# A helical minibinder against an NTF2-family protein

The target was a nuclear transport factor 2 family protein from Actinomycetes, possibly a single domain of it. The site was a face of β-strands bordered by loops, against which a 79-residue minibinder laid two helices. All structures and binding effects described here were predicted, and none was measured.

Target sequence: MSDNVVSRFFELGAKEDLDGAWECFADDGVWILPEGDGPGTTLNKQEIREHIEKMNELSHQITAQGLEGVFEKPVFLTGGEQAVVEWSLRKIGGDVIERGIDLFTLRDGKILVKDVFRKA

Starting binder: QEEKEAEERLLKLAESFFESFLKSGKKVDDKEAWEAKAERYLRLFEILSERFENSPEFRELAREFKSFMLSFSFSYYVV

Computed backbone of the complex, before any changes:
Amino acid sequence: MSDNVVSRFFELGAKEDLDGAWECFADDGVWILPEGDGPGTTLNKQEIREHIEKMNELSHQITAQGLEGVFEKPVFLTGGEQAVVEWSLRKIGGDVIERGIDLFTLRDGKILVKDVFRKA
Amino acid sequence: QEEKEAEERLLKLAESFFESFLKSGKKVDDKEAWEAKAERYLRLFEILSERFENSPEFRELAREFKSFMLSFSFSYYVV
Repeated sequence: MSDNVVSRFFELGAKEDLDGAWECFADDGVWILPEGDGPGTTLNKQEIREHIEKMNELSHQITAQGLEGVFEKPVFLTGGEQAVVEWSLRKIGGDVIERGIDLFTLRDGKILVKDVFRKA
Repeated sequence: QEEKEAEERLLKLAESFFESFLKSGKKVDDKEAWEAKAERYLRLFEILSERFENSPEFRELAREFKSFMLSFSFSYYVV
């Protein structure tokens, strides 16, 4: 298991350890969604648990359609309290359909903010 | 070496994202919604600017983005 919480979050999610992935968030942590034209929906810790389940279900649907989500190794910014993860949705062995960035703000080894940006 | 490569990758990613976002602003129906979304991108941009302050390429992108946002606001609020 990785020493940094960002990598650990994705590793736990990939293993379908949804409670483990959820506990990577601080109790006051938030996940900001890329959906809509506005500032995006902000989820609190309780709403994040349900969202993690929805994302896990979506990953199965994506795989069933011959697609894959790819999350790159985190790039830690100066000070180590923020990290950037590039992600993409692509055809297996083929073209990128969609891509984005996750910007993580960390506190005391927990995720305080997971801010998701989709490339327009 | 590894740090250098990660910085270069992040810079290119930032260029791609901000350019694409700026293009999206040229054809919006809901200006207020786009501006609210732009505020999130500006915060991301500010964070990256603090980390890559010595990159000539990033400084040029930063100037272009700020110039566009000023021009965009002027165009929509003066008329």

Each trial edited the binder and was compared with the running best, initially the starting design.

## The strand face and its rim

Trial 1 made Phe17→Glu in the first helix, where the ring had rested on the target's Arg99 to Ile101 and Phe117 to Lys119. The variant was inferior by the score and had no reliable pose. A carboxylate probably could not replace a ring covering so much nonpolar surface.

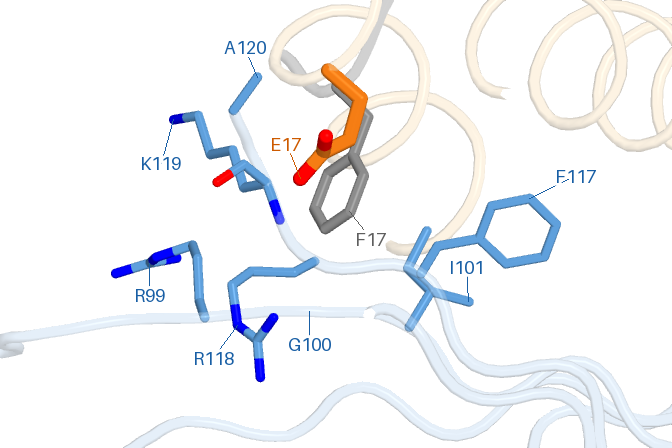
Phe17→Glu overlaid on the earlier pose near target Ile101 and Phe117, with the old side chain gray, the new one orange and target residues blue. In every panel, a dashed line is a polar contact in that particular model; a bond that most other predictions lack is treated as absent in the text.

Trial 2 combined Ala6→Met, Lys37→Met, Arg40→Ile and Arg51→Tyr. On the target, Ala6 had grazed Val75, Lys37 had met Asp37 and Gly38, and Arg51 had touched Leu77 and hydrogen-bonded to Gln82. Arg40 had packed against Pro39 and Phe117, hydrogen-bonded to the Pro39 and Val116 backbone, and formed a salt bridge with Asp115. The score rated the result inferior, and its placement was uncertain. Losing Arg40's polar network was one plausible cause.

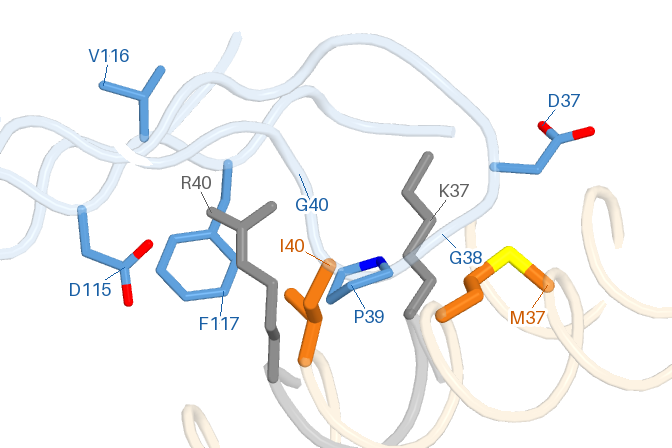
Arg40→Ile and Lys37→Met overlaid on the earlier pose near target Asp37, Pro39 and Asp115.

Trial 3 tried Phe21→Tyr, Ala36→Gly, Arg40→Glu and Leu48→Ile. Apart from Arg40, these residues had only brushed the target: Phe21 at Ala120, Ala36 at Gly38 and Pro39, and Leu48 at Leu77. This set proved inferior, with no dependable pose. Glutamate may have been repelled by the target's Asp115, though no edit was isolated.

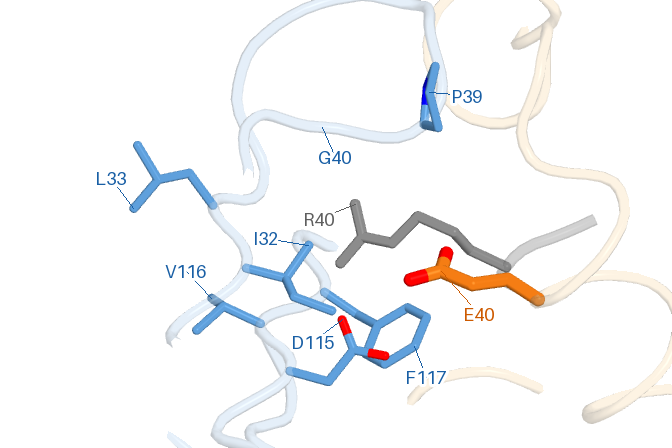
Arg40→Glu overlaid on the earlier pose near target Pro39 and Asp115.

Trial 4 brought together Phe17→Ala, Ser24→Thr, Ala36→Ser and Leu44→Met. Beside Phe17's broad patch and Ala36's light contact, Ser24 had skimmed the target's Ala120, and Leu44 had sat on its Leu103 and Phe117. An inferior score followed, and docking was uncertain. Removing the ring was again a likely contributor.

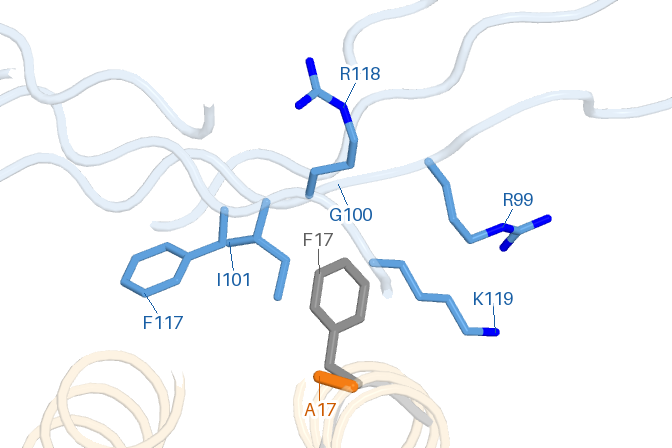
Phe17→Ala overlaid on the earlier pose near target Ile101 and Phe117.

In trial 5, Leu44→Lys alone changed the residue lying on the target's Leu103 and Phe117. By the score it was inferior, and no trustworthy pose emerged. Burying a charge against these hydrophobic side chains was probably costly.

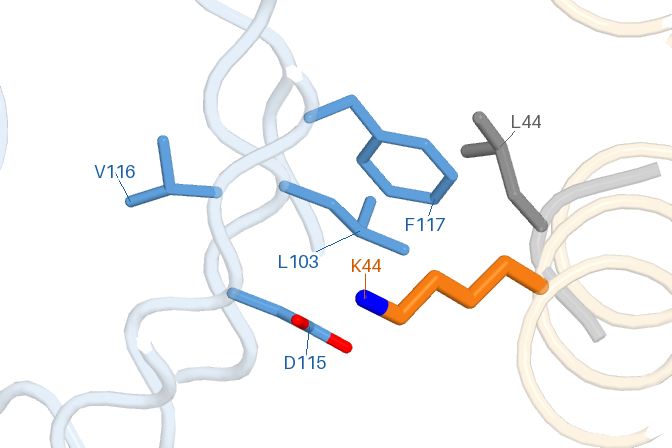
Leu44→Lys beside target Leu103 and Phe117.

## The glycine-rich loop and the edges of the site

Trial 6 made Ser16→Leu, Phe21→Asn, Lys37→Ser and Arg40→His. Ser16 had hydrogen-bonded to the target's Lys119, Phe21 had lain near its Ala120, and both basic residues had reached its glycine-rich loop. The combination was inferior and could not be placed reliably. Histidine, shorter and mostly neutral, may have failed to maintain Arg40's bonds.

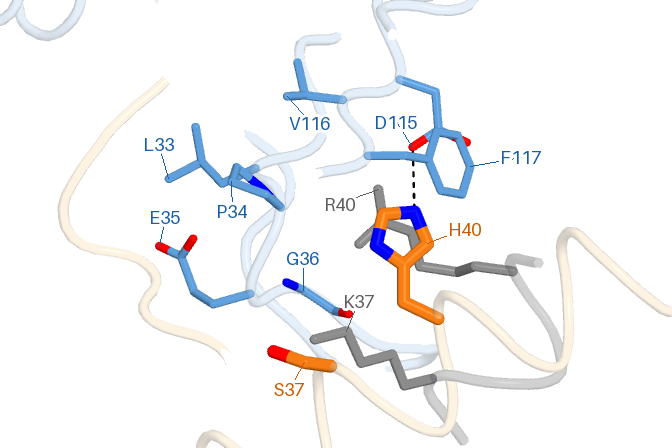
Arg40→His and Lys37→Ser near target Pro34 and Asp115.

Trial 7 paired Ala36→Glu with Lys37→Arg, at residues that had bordered the target's Asp37 to Pro39. The score was essentially unchanged, although the pose was uncertain. Arginine preserved the positive charge, but no contacts were available to explain the tie.

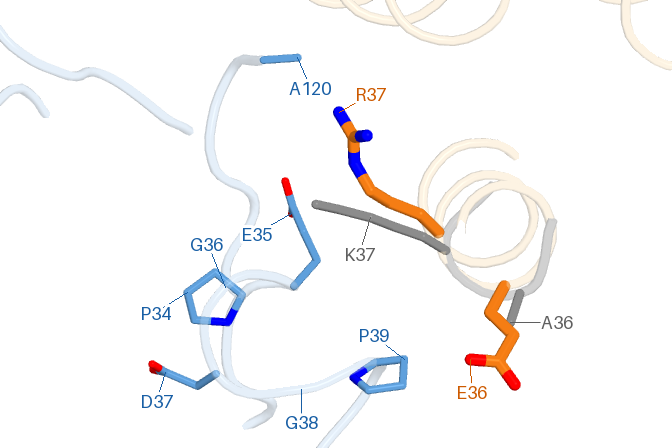
Lys37→Arg and Ala36→Glu beside target Pro34 to Pro39.

Trial 8 introduced Leu48→Glu and Arg51→His. Both old residues had touched the target's Leu77, Leu48 only faintly, and Arg51 had also bonded to its Gln82. The pair scored as inferior, without a settled pose. A carboxylate may have suited this nonpolar edge poorly.

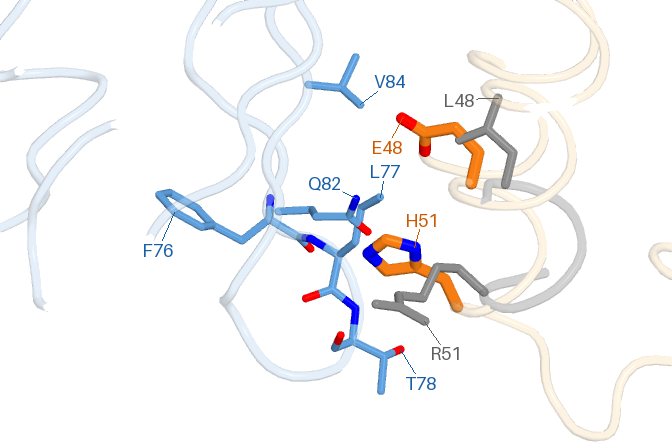
Arg51→His and Leu48→Glu overlaid on the earlier pose near target Leu77 and Val84.

In trial 9, Ser16→Lys and Lys37→Leu replaced the partners of the target's Lys119 and of its Asp37 and Gly38, respectively. The outcome was inferior, the placement doubtful. Either crowding two lysines together or taking a positive charge from the acidic loop could have been responsible.

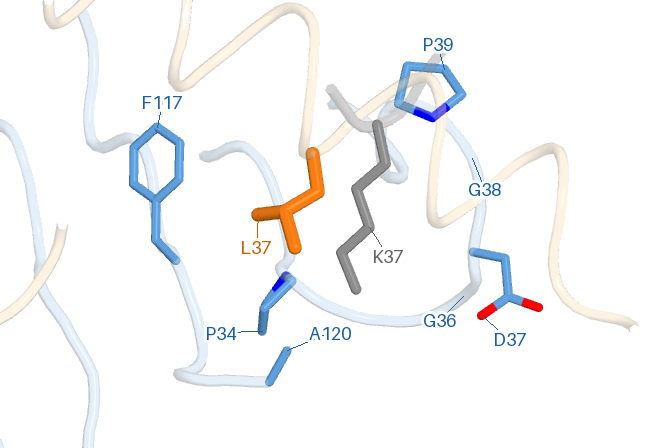
Lys37→Leu overlaid on the earlier pose near target Asp37 and Gly38.

Trial 10 combined Ser20→Leu, Phe21→Val, Ala33→Tyr and Arg40→Met. On the target, Ser20 had touched Lys119 and bonded to the backbone of Ala120, which Phe21 grazed; Ala33 had met Asp37, and Arg40 had paired with Asp115. This design was inferior by the score and lacked a credible pose. Neither Leu20 nor Met40 could donate side-chain hydrogen bonds, which may have mattered.

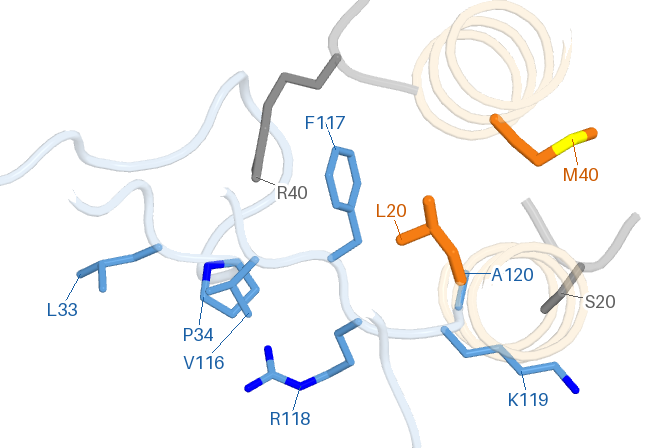
Arg40→Met and Ser20→Leu overlaid on the earlier pose near target Val116 to Ala120.

## The hydrophobic patches and neighboring charges

Trial 11 made only Leu10→Ile, where leucine had rested on the target's Val75 and Val84. The score judged it inferior, and the pose was unreliable. Since both residues are hydrophobic, shape was the likelier problem: isoleucine branches closer to the backbone.

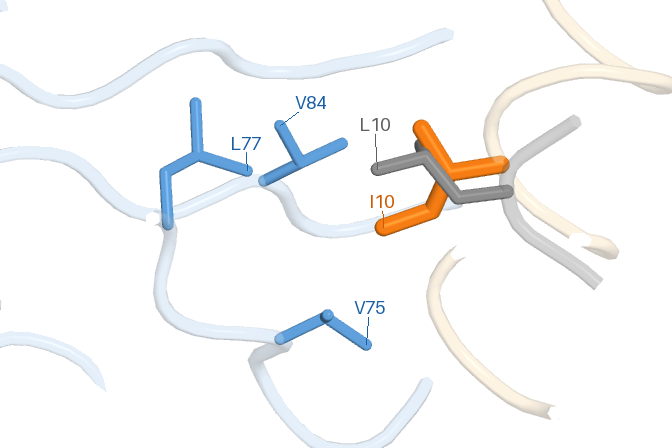
Leu10→Ile beside target Val75 and Val84.

Trial 12 paired Arg40→Lys with Ile47→Val. Arg40 had held its network around the target's Asp115, while Ile47 had leaned on its Gln82. Superior by the score, this variant became the running best. Lys40 kept all of arginine's contacts, and Val47 met the target's Leu103 instead. The binder's Arg43 gained a salt bridge to target Asp115, and its Lys37 traded contact with target Asp37 for hydrogen bonds to the loop backbone. The smaller side chains may have let the helix settle, though neither was tested alone.

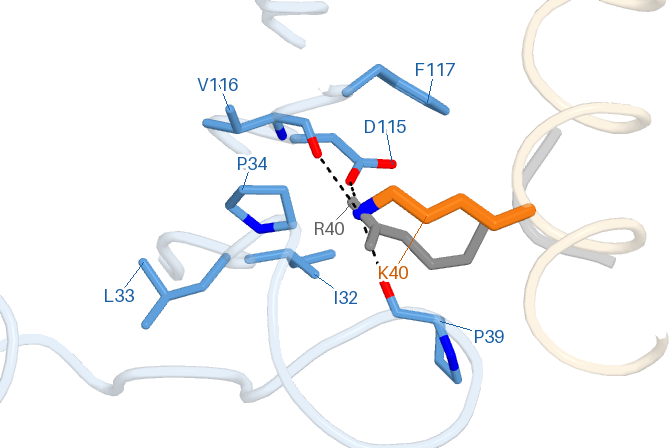
Arg40→Lys near target Pro39, Asp115 and Phe117.

Trial 13 added Ser24→Leu and Arg51→Ile to that design, in which Ser24 had barely reached the target's Ala120 and Arg51 had lain on its Leu77. The result was inferior, with no convincing pose. The contacts did not reveal why.

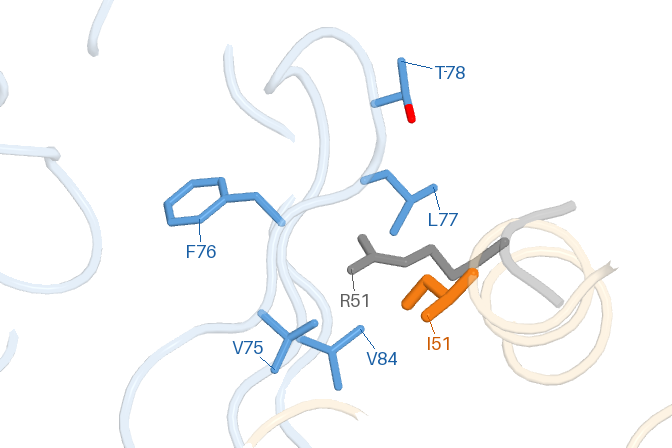
Arg51→Ile near target Val75, Leu77 and Val84.

Trial 14 made Ala6→Ile, Leu10→Phe, Lys37→Arg and Arg51→Ile. On the target, Ala6 had brushed Val75, Leu10 had covered Val75 and Val84, Lys37 had bonded to the backbone of Pro34, Gly36 and Gly38, and Arg51 had touched Leu77. The variant was far superior by the score, and all four edits were carried forward.

Phe10 additionally reached the target's Glu86 and Ile101, and Ile51 spread across its Phe76, Leu77 and Val84. Arg37 kept the backbone bonds and packed against target Gly38, while Ile6 remained marginal and Ser16 lost its hydrogen bond. Fuller nonpolar coverage probably helped, but Ile51 had also appeared in an inferior design and Arg37 in a tie, so no single edit could be credited.

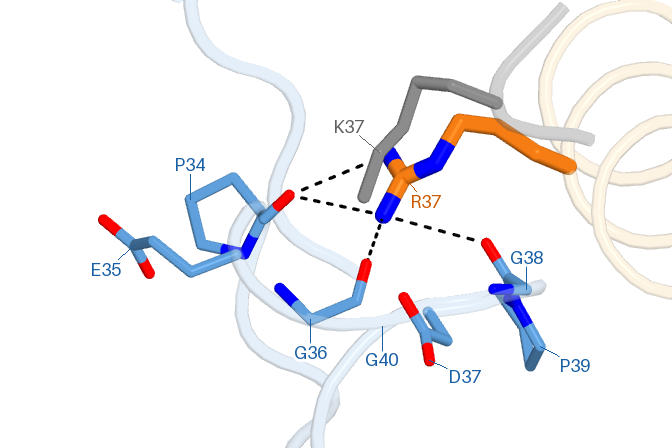
Lys37→Arg beside target Pro34, Gly36 and Gly38.

Trial 15 tested Leu13→Ile, at a residue lying over the target's Glu86, Arg99 and Ile101. It scored as superior and became the running best. Ile13 and Phe17 both gained contact with the target's Gly100, and Ser20 regained its contacts with the target's Lys119 and Ala120, although Ser16 drew away from that lysine. The altered branching apparently seated the helix better.

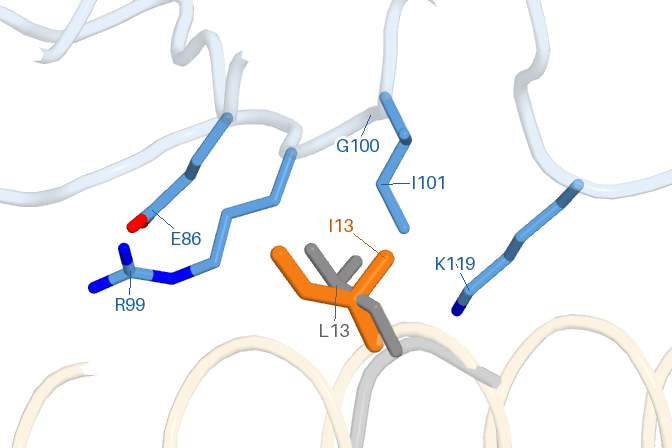
Leu13→Ile over target Glu86 and Arg99 to Ile101.

## The patch around the target's Leu77

Trial 16 made Glu50→Met and Ile51→Ser. Glu50 had scarcely touched the target's Leu77, whereas Ile51 by then covered its Val75, Phe76, Leu77 and Val84. The score was far inferior, and the pose uncertain. Small, polar serine probably left that patch uncovered.

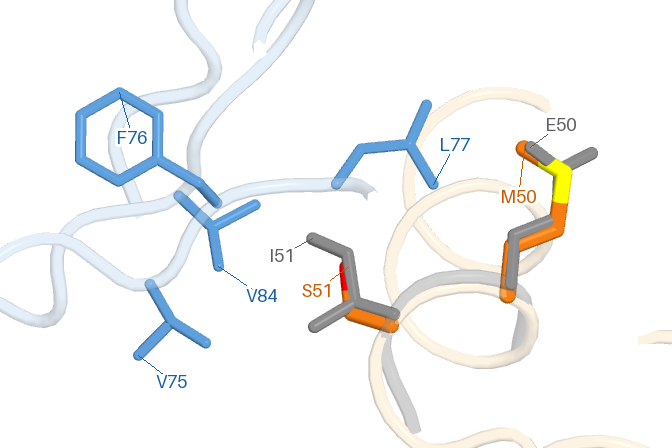
Ile51→Ser and Glu50→Met overlaid on the earlier pose near target Val75 and Leu77.

Trial 17 paired Ser16→Trp, at a residue just grazing the target's Lys119, with Ile51→Leu over the same hydrophobic patch. This design came out far inferior. Trp16 lay against the target's Arg99 and Lys119, but Leu51 missed its Phe76, and the binder's Ile13, Ser20 and Tyr41 each lost a contact. The bulky ring may have displaced the binder, or leucine may have fitted less well.

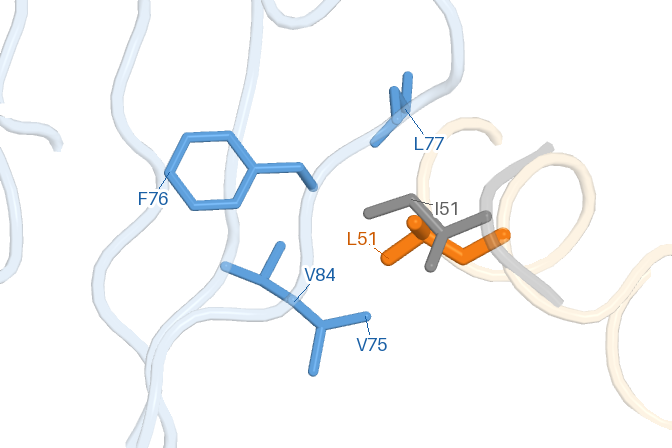
Ile51→Leu beside target Val75, Phe76, Leu77 and Val84.

Trial 18 made Lys23→Glu and Glu50→Leu. Lys23 had made no lasting contact, and Glu50 had only skirted the target's Leu77. The pair was superior by the score and was kept. Neither position changed its contacts, while Val47 gained the target's Gln82 and Ile13 lost its Gly100. These small shifts did not explain the gain.

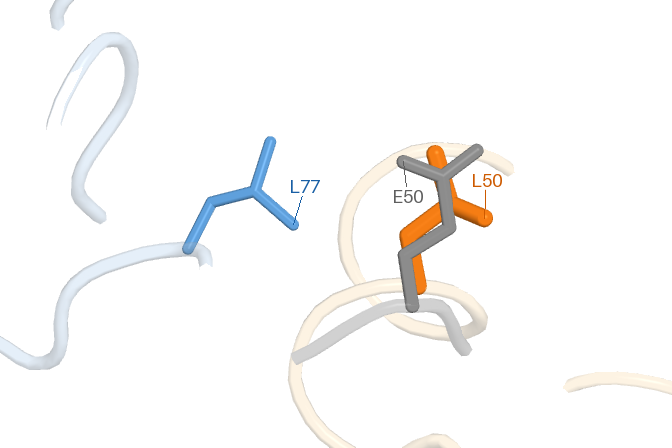
Glu50→Leu near target Leu77.

## The whole interface

The design from trial 18 was the overall best, far superior to the start by the score and with a confidently predicted interface. It carried Ala6→Ile, Leu10→Phe, Leu13→Ile, Lys23→Glu, Lys37→Arg, Arg40→Lys, Ile47→Val, Glu50→Leu and Arg51→Ile.

Final binder: QEEKEIEERFLKIAESFFESFLESGKKVDDKEAWEARAEKYLRLFEVLSLIFENSPEFRELAREFKSFMLSFSFSYYVV

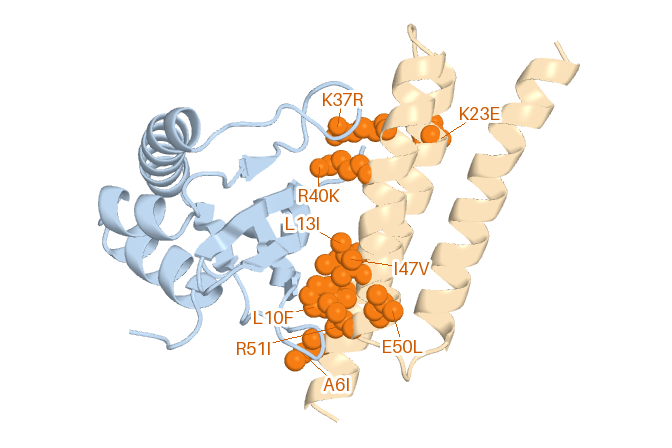
The final complex, with the target pale blue, the binder pale orange and side chains that differ from the start as orange spheres.

The predictions favored hydrophobic coverage of the target's strands: binder Phe10 over Val84 and Ile101, Ile13 beside Ile101, Phe17 and Leu44 on Ile101 and Phe117, and Ile51 on the Leu77 patch. Around this, they favored long, positive side chains, with binder Lys40 and Arg43 pairing with target Asp115 and binder Arg37 bonding to the loop backbone. The binder's Ser20 and Tyr41 supplied hydrogen bonds to the backbone of the target's tail.

The clearest things to avoid, each predicted from a single edit, were glutamate at binder position 17, lysine at 44 and isoleucine at 10. More tentatively, because other edits came with them, the predictions disfavored losing the positive charge at 40, enlarging Ser16 or putting a small polar residue at 51.